# A minibinder against a DUF5689 protein

An arginine on one of the target's helices offered a binder two things at once: a positive charge to pair with and a long side chain to lie against. The target was a DUF5689 domain-containing protein from Alistipes, and the binder was a 65-residue minibinder.

Target sequence: MKPTVLLFVSLLWAGSCDKADEPGYMPGPDAVFMSIAHLKSLCTKASVTLTRDIRLRCVVTANDHYGEFDRTLVVADASGGIEVAVDAADLYRDYPLGANLTLYCNGLALGDYGGKIQLGAPPRGDYAVDRIPARELSHYLRCNDGGTLQRDFVRRSISEISLRDVDTYVRFDQVRFTTQGTWCDIDPLSGKRLTTERTIVDSTGATFRVRTLGSAQYAGEPLPKGKGSLCGIVDYFNGEFALRVTNYEFFGFTP

Starting binder: MNLTEEQKKKVIEELFILMQEVDLAYRETQELVFELGGSEEDFEEIAEEFQKIIDSIFDMIRLVK

Structure prediction before any mutation:
């Protein structure tokens, strides 16, 4: 037991500081690594500009690849997740799902909008955050190692979901959609797919909303039938939770 | 809790530091499992236990507030 504690300390220091191939992997004297939950705790008002060299080690859990997360990245560590507001398209090219990042927070802002804390650029008006400019992204969002990992989901029951889970990638098991049809409704006059909420229910009878943008690539696809597992990002606004599915390929529904 | 608001802030800060240490241990353990030839499935149950530790630290923070 004692050697295990010393080993963790040695591995942590050697693994986090000295072994990276990336420029600037050694923090300066004022740099501090934080968990995402700790970072979010710094948002004590509607907008907080970050002036310390705070760094996050995180993984991309959502991007714009499938149309659900427009100009948005979601990143996570074991403590939680956070949405990153970005003024760029095709983010999936440089920030694929599972990409390991070091996120440099100095010069960014935290914003509280409807009880969801976001990371972005300092706002110029009364908004919580602005979007990080495209030309500045590589300064703030630095890919580690060039490799990717599978996104780590957190297994939750619907009844367990709380504010701590906002912007985390969760998995609900043994759920069923209460509605038949497609992921999104279609406006019969225009033919446009509409942003739509569906309801899932688990074996205990607890329910959760699943929100799909009309722009999602799978918006016109049929809802899965039967019971299965559903993964997605927990979203929140003014007391209301919803799940945002990041892609279709993780569904394991059977009648 | 009999602590002042400033004293509570200090305790909560230490609990967030603990949370960062748990996150780093999670990542180092994951990397070691893969380095030794394990799979994501081999790590999954360990990851769930790490999440329980994180949840407990959140509960400690709630108790201080």
């Amino acid at each position: 037991m004692k050697p295990t504690v010393l080993l963790f300390v040695s591995l942590l220091w050697a693994g986090s500081c000295d072994k990276a191939d990336e420029p600037g992997y050694m923090p300066g004297p004022d740099a501090v690594f934080m968990s995402i939950a700790h970072l979010k705790s710094l948002c004590t008002k509607a907008s907080v500009t970050l002036t310390r060299d705070i760094r996050l080690r995180c993984v991309v859990t959502a991007n714009d690849h499938y149309g659900e997360f427009d100009r948005t990245l979601v990143v996570a560590d074991a403590s939680g997740g956070i949405e990153v507001a970005v003024d760029a398209a095709d983010l999936y090219r440089d920030y694929p799902l599972g990409a390991n990042l070091t996120l440099y927070c100095n010069g960014l802002a935290l914003g509280d909008y409807g009880g969801k804390i976001q990371l972005g650029a300092p706002p110029r008006g009364d908004y919580a955050v602005d979007r990080i400019p495209a030309r500045e992204l590589s300064h703030y969002l630095r890919c580690n190692d060039g490799g990717t990992l599978q996104r780590d989901f957190v297994r939750r029951s619907i009844s367990e979901i709380s504010l701590r889970d906002v912007d985390t990638y969760v998995r609900f098991d043994q759920v069923r959609f209460t509605t038949q049809g497609t992921w999104c409704d279609i406006d019969p006059l225009s033919g446009k797919r509409l942003t739509t909420e569906r309801t899932i229910v688990d074996s205990t009878g607890a329910t959760f909303r699943v929100r799909t943008l009309g722009s999602a690539q799978y918006a016109g696809e049929p809802l899965p039938k039967g019971k299965g597992s559903l993964c997605g990002i927990v979203d929140y606004f003014n007391g209301e939770f919803a799940l945002r599915v990041t892609n279709y390929e993780f569904f394991g529904f059977t009648p | 809790m009999n602590l002042t608001e400033e004293q509570k802030k200090k305790v909560i800060e230490e609990l967030f530091i603990l949370m960062q240490e748990v996150d780093l241990a999670y990542r180092e353990t994951q990397e070691l499992v893969f380095e030794l030839g394990g799979s994501e499935e081999d790590f999954e149950e360990i990851a769930e236990e790490f999440q329980k530790i994180i949840d407990s630290i959140f509960d400690m923070i709630r108790l201080v507030k």

The structures and binding effects that follow, however plausible, were computed and never measured. Each mutant was made from the best design up to that point, which we will call the reference, and compared with it. Substitutions always came in pairs, so each outcome belonged to the pair.

## The aromatic patch and R164

With F16→Y and F58→Y, predicted affinity stood far below that of the reference, our starting binder. Binder F16, on helix 1, had lain against target A37, H38 and S41, and F58, on helix 2, against target A37 and that arginine, R164. The mutant could not be placed reliably; perhaps the added hydroxyls were costly to bury.

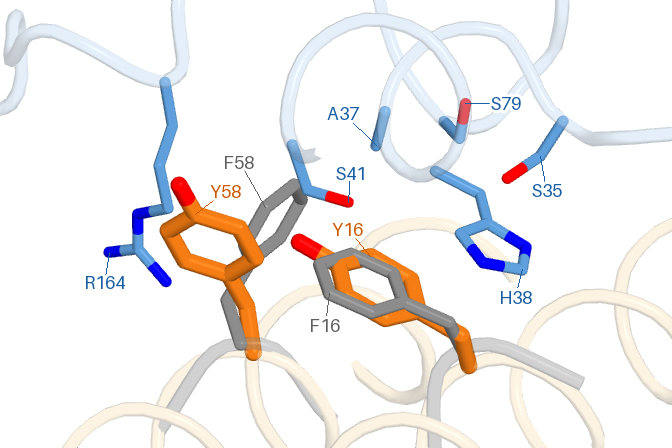
F16→Y and F58→Y overlaid on the reference pose near target A37, H38, S41 and R164, with old side chains gray, new ones orange and target residues blue. In every panel, a dashed line is a polar contact in that particular model; some don't hold up in repeat predictions, and the text doesn't count them.

The computed outcome for D23→N and E28→F, both on helix 1, was a large loss. Binder D23 had hydrogen-bonded to the backbone of target A78, while E28 had no lasting contact. Asparagine removed a negative charge beside target D77, yet no dependable pose emerged. The backbone bond may have outweighed that repulsion.

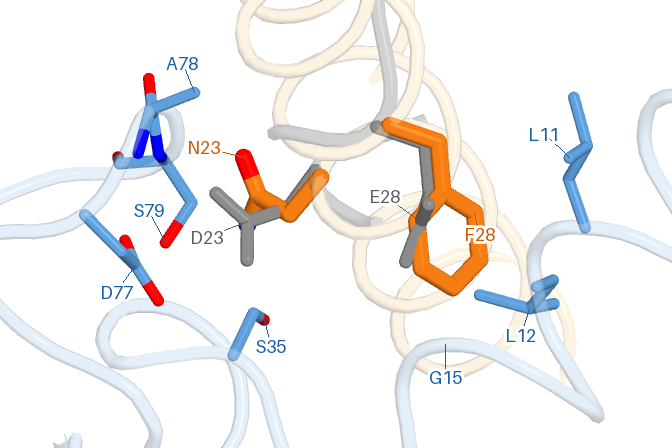
D23→N and E28→F overlaid on the reference pose, with target D77, A78 and S79.

Applied to helix 2, Q51→H and R62→D strongly favored binding in the prediction. Histidine rested on target V154, as glutamine had. Binder R62 had lacked a steady partner, whereas D62 formed a salt bridge with target R164. Elsewhere, binder E44 gained contact with target F153, and binder D55 lost a backbone hydrogen bond to R164. Trading a positive charge for a negative one beside an arginine plausibly helped, though neither substitution was tested alone. Both were carried forward in the new reference.

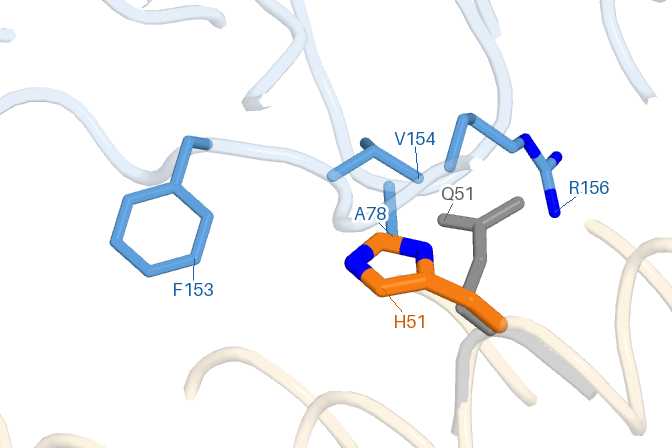
Q51→H beside target F153, V154 and R156.

## Around the loop at A78 and S79

Carrying M19→I and D23→A on helix 1, the binder was severely impaired in modelled binding. Its M19 had touched target S79, and D23 had lain against target D77 and A78. Neither replacement held a contact, the binder shifted, and its D62 lost the bridge to target R164. The shorter side chains apparently fell short of the loop.

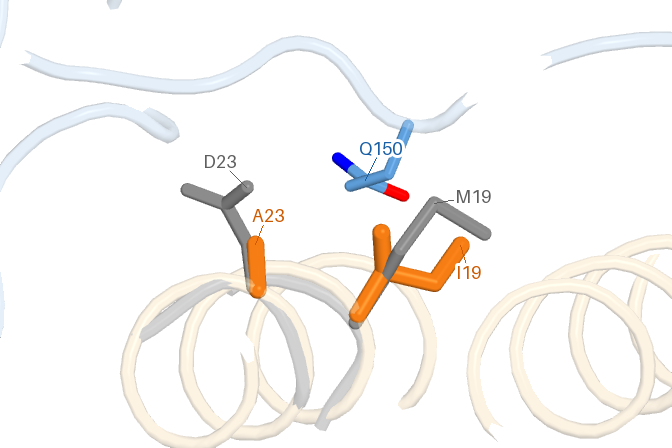
M19→I and D23→A, with the old binder overlaid on the new pose and target Q150 drawn.

On helix 2, I54→R and D55→H greatly weakened predicted binding. Binder I54 had sat against target S79, and D55 had paired with target R156. The mutant's placement was uncertain, but adding a positive charge and removing a negative one probably suited this arginine-rich surface poorly.

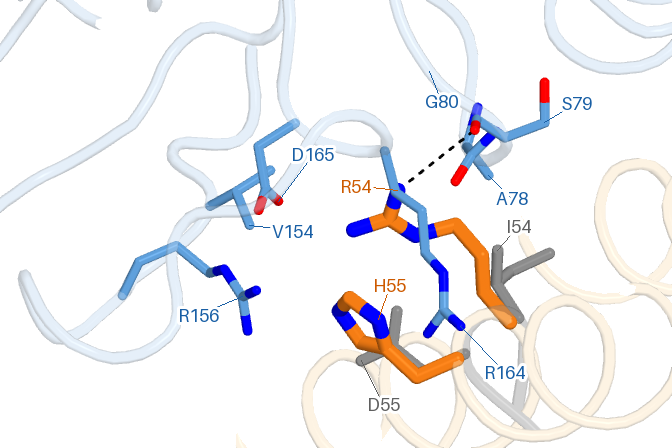
I54→R and D55→H near target S79, R156 and R164.

Next came D23→Y with Y26→K, whose computed binding was far weaker than the reference's. Both original residues had met target A78 from helix 1, and Y26 had also hydrogen-bonded to target D152. No clear arrangement replaced this one. A ring at position 23 may have crowded the loop, while lysine lacked tyrosine's flat packing face.

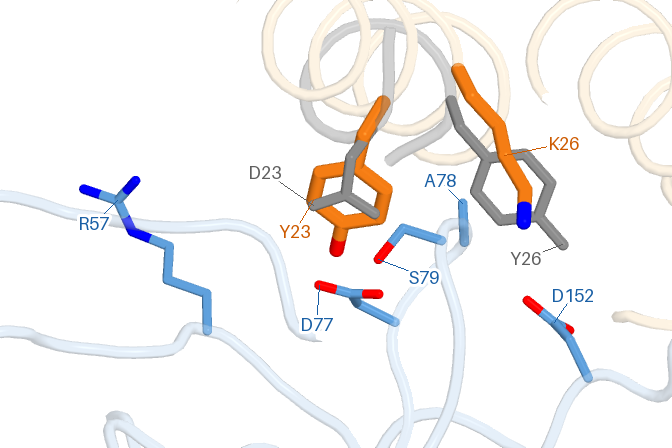
D23→Y and Y26→K overlaid on the reference pose near target D77, A78 and D152.

After Y26→L and D55→E, expected affinity fell far below the reference's, with no trustworthy pose. Leucine could not supply binder Y26's hydrogen bond to target D152. Glutamate kept the charge that had paired with target R156, but its extra length may have spoiled the geometry.

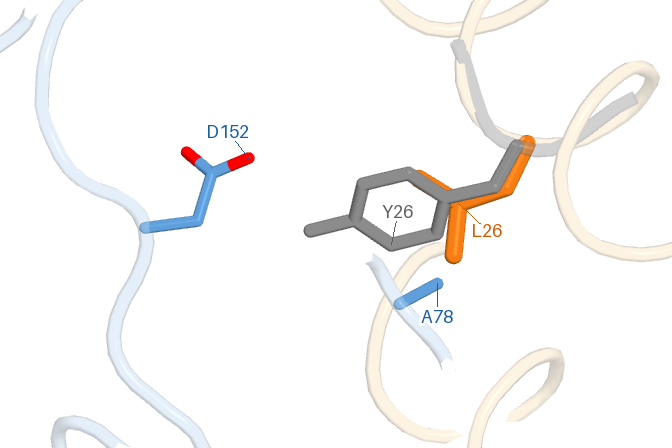
Y26→L overlaid on the reference pose near target A78 and D152.

For M19→Q and I54→K, the prediction was a heavy loss. These two nonpolar binder residues, one from each helix, had converged on target S79. The mutant had no well-defined position, possibly because its polar and charged replacements were harder to take out of water.

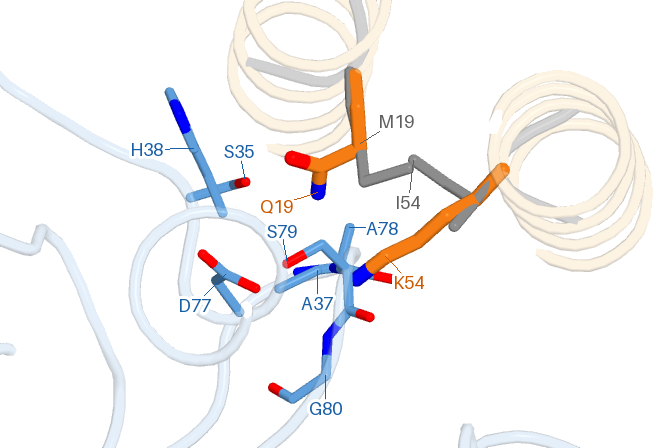
M19→Q and I54→K overlaid on the reference pose around target A78 and S79.

## The flanks of the loop

Together, Q30→N and F58→D strongly disfavored modelled binding. The binder took a different pose: position 30 exchanged its hydrogen bond to target D152 for one to S41, and D58 only grazed target S162. Losing the ring that had covered target A37 and R164 may have removed an anchor.

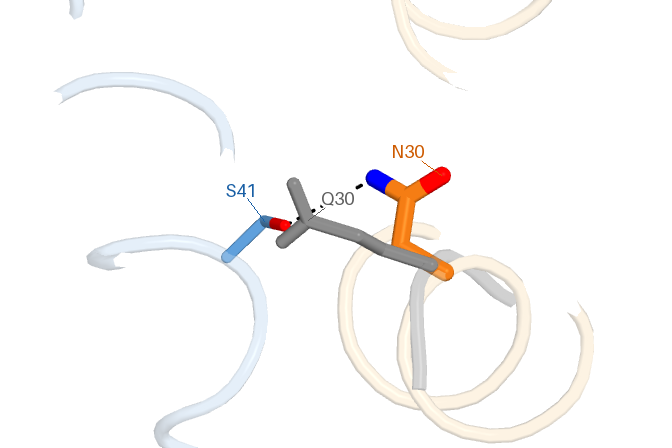
Q30→N near target S41, with the old binder overlaid on the new pose.

With R27→L on helix 1 and H51→L on helix 2, the binder was predicted to be greatly impaired. Its R27 had lain against target R57 despite their like charges, and H51 against target V154. Leucine might have eased the repulsion and suited the valine, but no reliable pose resulted, and the contacts did not explain the loss.

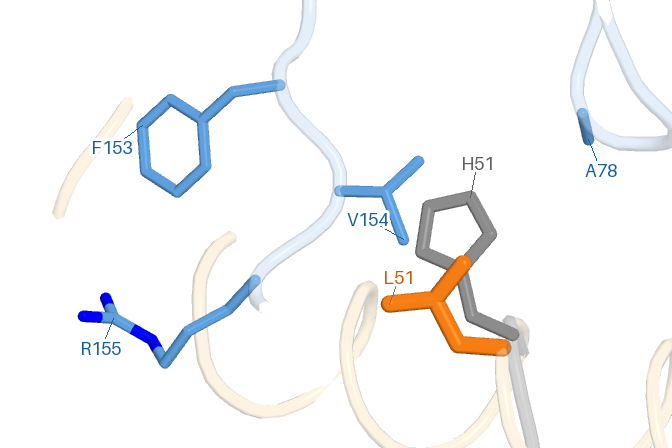
H51→L overlaid on the reference pose near target F153 and V154.

Back at the aromatic pair, F16→Y and F58→H weakened computed binding. Binder Y16 kept the contacts with target A37, H38 and S41. H58 stayed against target R164 and hydrogen-bonded to the S79 backbone, but left A37, and binder E13 lost its hydrogen bond to H38. The new polar bond seemingly did not repay what was given up.

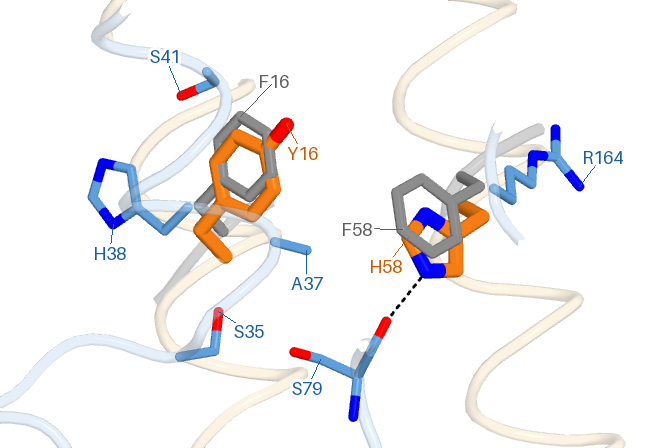
F16→Y and F58→H among target A37, H38, S41, S79 and R164.

The mutant with F16→A and D23→N had far weaker predicted binding than the reference and could not be positioned with confidence. Alanine removed the ring from target A37, H38 and S41, and neutral asparagine may have been a poorer partner than aspartate for the target A78 backbone.

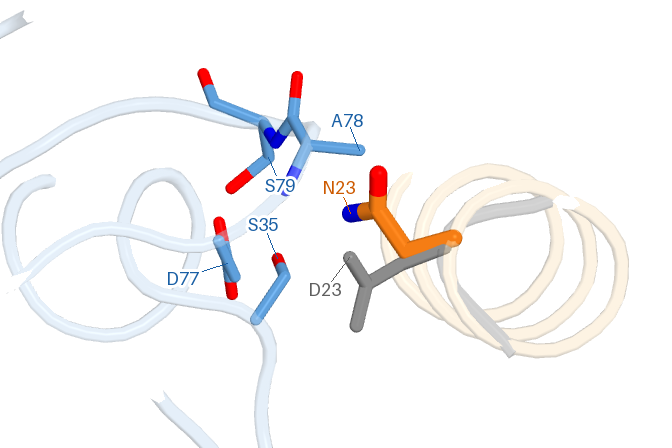
D23→N overlaid on the reference pose near target D77 and A78.

Modelled affinity after D59→K and D62→L stood far below the reference's. Both acids, near the end of helix 2, had formed salt bridges with target R164. Neither replacement could do so, and lysine probably added repulsion. No settled pose was found.

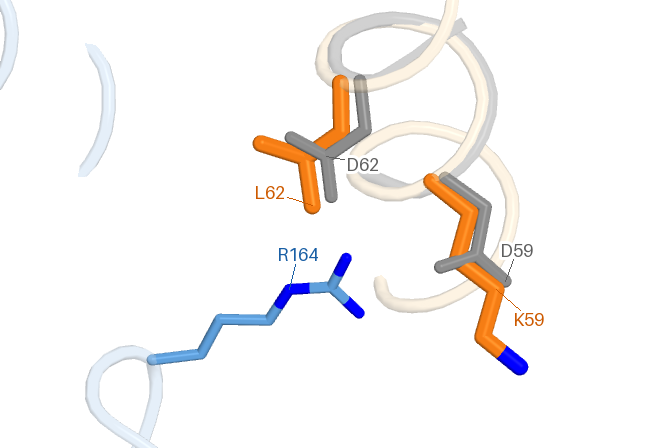
D59→K and D62→L overlaid on the reference pose beside target R164.

The predicted result of R27→L with H51→Y was a large loss. The old contacts with target R57 and V154 again gave way to an uncertain placement. Both mutants containing R27→L had now fared badly, which cast suspicion on it, but both had also given up binder H51.

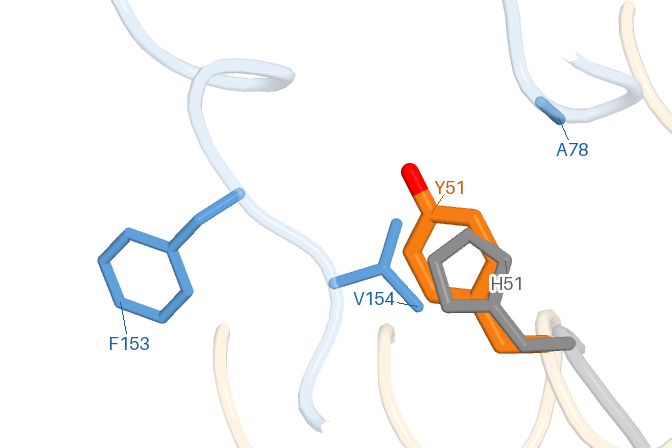
H51→Y near target A78, F153 and V154.

## The loops at F33 and D152, and the helix at H38

Introducing Q20→Y and F43→W favored binding in the model. On helix 1, Q20 had touched target M34 and hydrogen-bonded to the S35 backbone; tyrosine gave up that bond and spread across target F33, M34 and S35. On helix 2, F43 had made no steady contact, and tryptophan only brushed target D152. The broader packing of Y20 seemed the likelier cause, though it was not isolated. Both substitutions joined the reference.

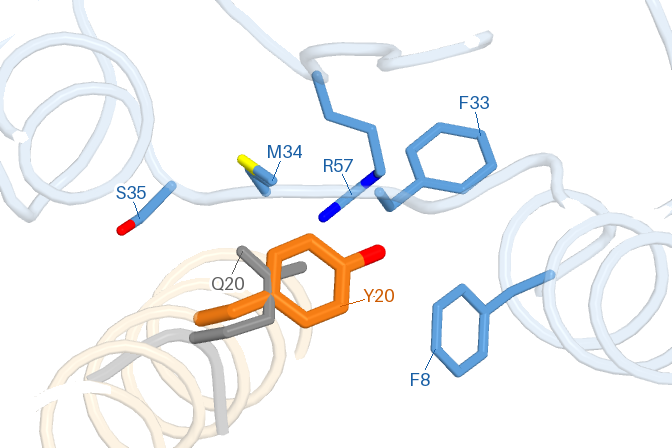
Q20→Y beside target F33, M34 and S35.

Carrying E48→D and F58→E on helix 2, the binder was sharply impaired in predicted binding. Its D48 kept the salt bridge to target R155, and E58 made one with target R164 but no longer reached A37. Binder M19 picked up target S35 and A37, binder Y20 lost S35, and binder R27 came near the like charge of target R57. An extra salt bridge was apparently no substitute for the ring.

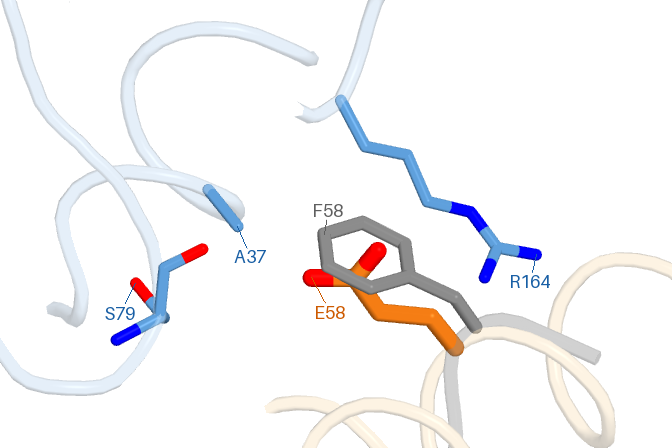
F58→E near target A37, S79 and R164.

On helix 1, E13→L and F16→I greatly weakened expected binding, leaving no convincing pose. Binder E13 had only skimmed target H38, whereas F16 had covered A37, H38 and S41. Isoleucine was nonpolar too, but its branched shape may have fitted that surface less well than a flat ring.

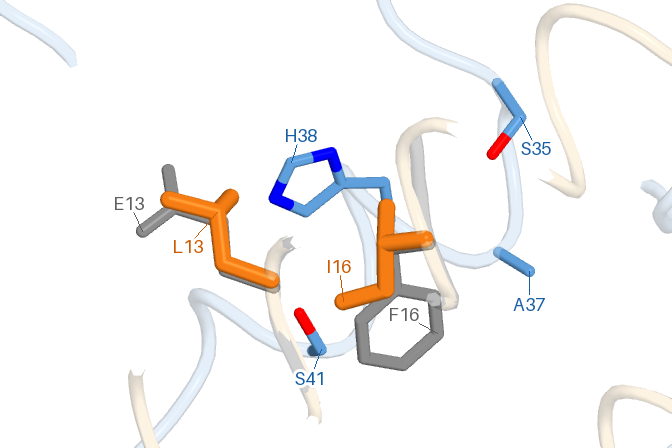
E13→L and F16→I overlaid on the reference pose near target A37, H38 and S41.

For the mutant with E13→D and L32→V, also on helix 1, computed binding was about on par with the reference's. The shorter acid still touched target H38 only lightly, and binder position 32 had no persistent contact before or after. Neither position seemed to contribute much.

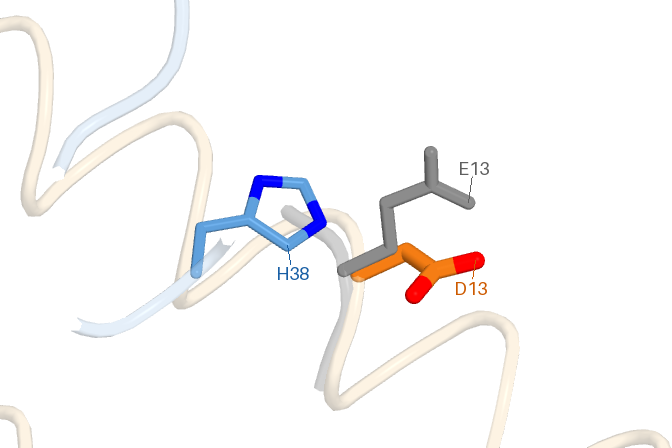
E13→D beside target H38.

## The whole interface

The best design carried Q20→Y, F43→W, Q51→H and R62→D. Its predicted binding was far better than the starting binder's, and its interface was modelled with confidence.

Final binder: MNLTEEQKKKVIEELFILMYEVDLAYRETQELVFELGGSEEDWEEIAEEFHKIIDSIFDMIDLVK

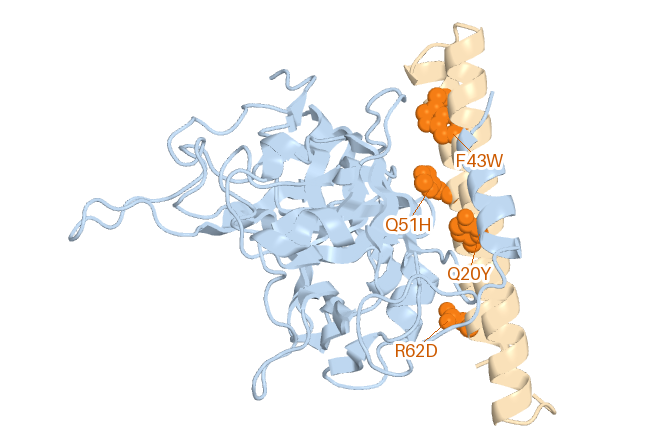
The final complex, with the target pale blue, the binder pale orange and the side chains that differ from the start as orange spheres.

So what did this target want? The predictions favored phenylalanine at binder positions 16 and 58, flanking target A37, and tyrosine at 20, across target F33, M34 and S35. Around target A78 and S79, they favored nonpolar M19 and I54, the ring of Y26, and D23 with its hydrogen bond to the target backbone. In the final model, binder R27 and Q30 supplied polar partners for target D152, and binder H51 rested on target V154.

Along helix 2, the predictions favored acids facing the target's arginines: E44 and E48 for R155, D55 for R156, and D59 and D62 for R164. With the caution that every substitution had a partner, they argued against replacing either phenylalanine or D23, putting polar side chains at 19 and 54, or bringing positive charge to the acidic face of helix 2.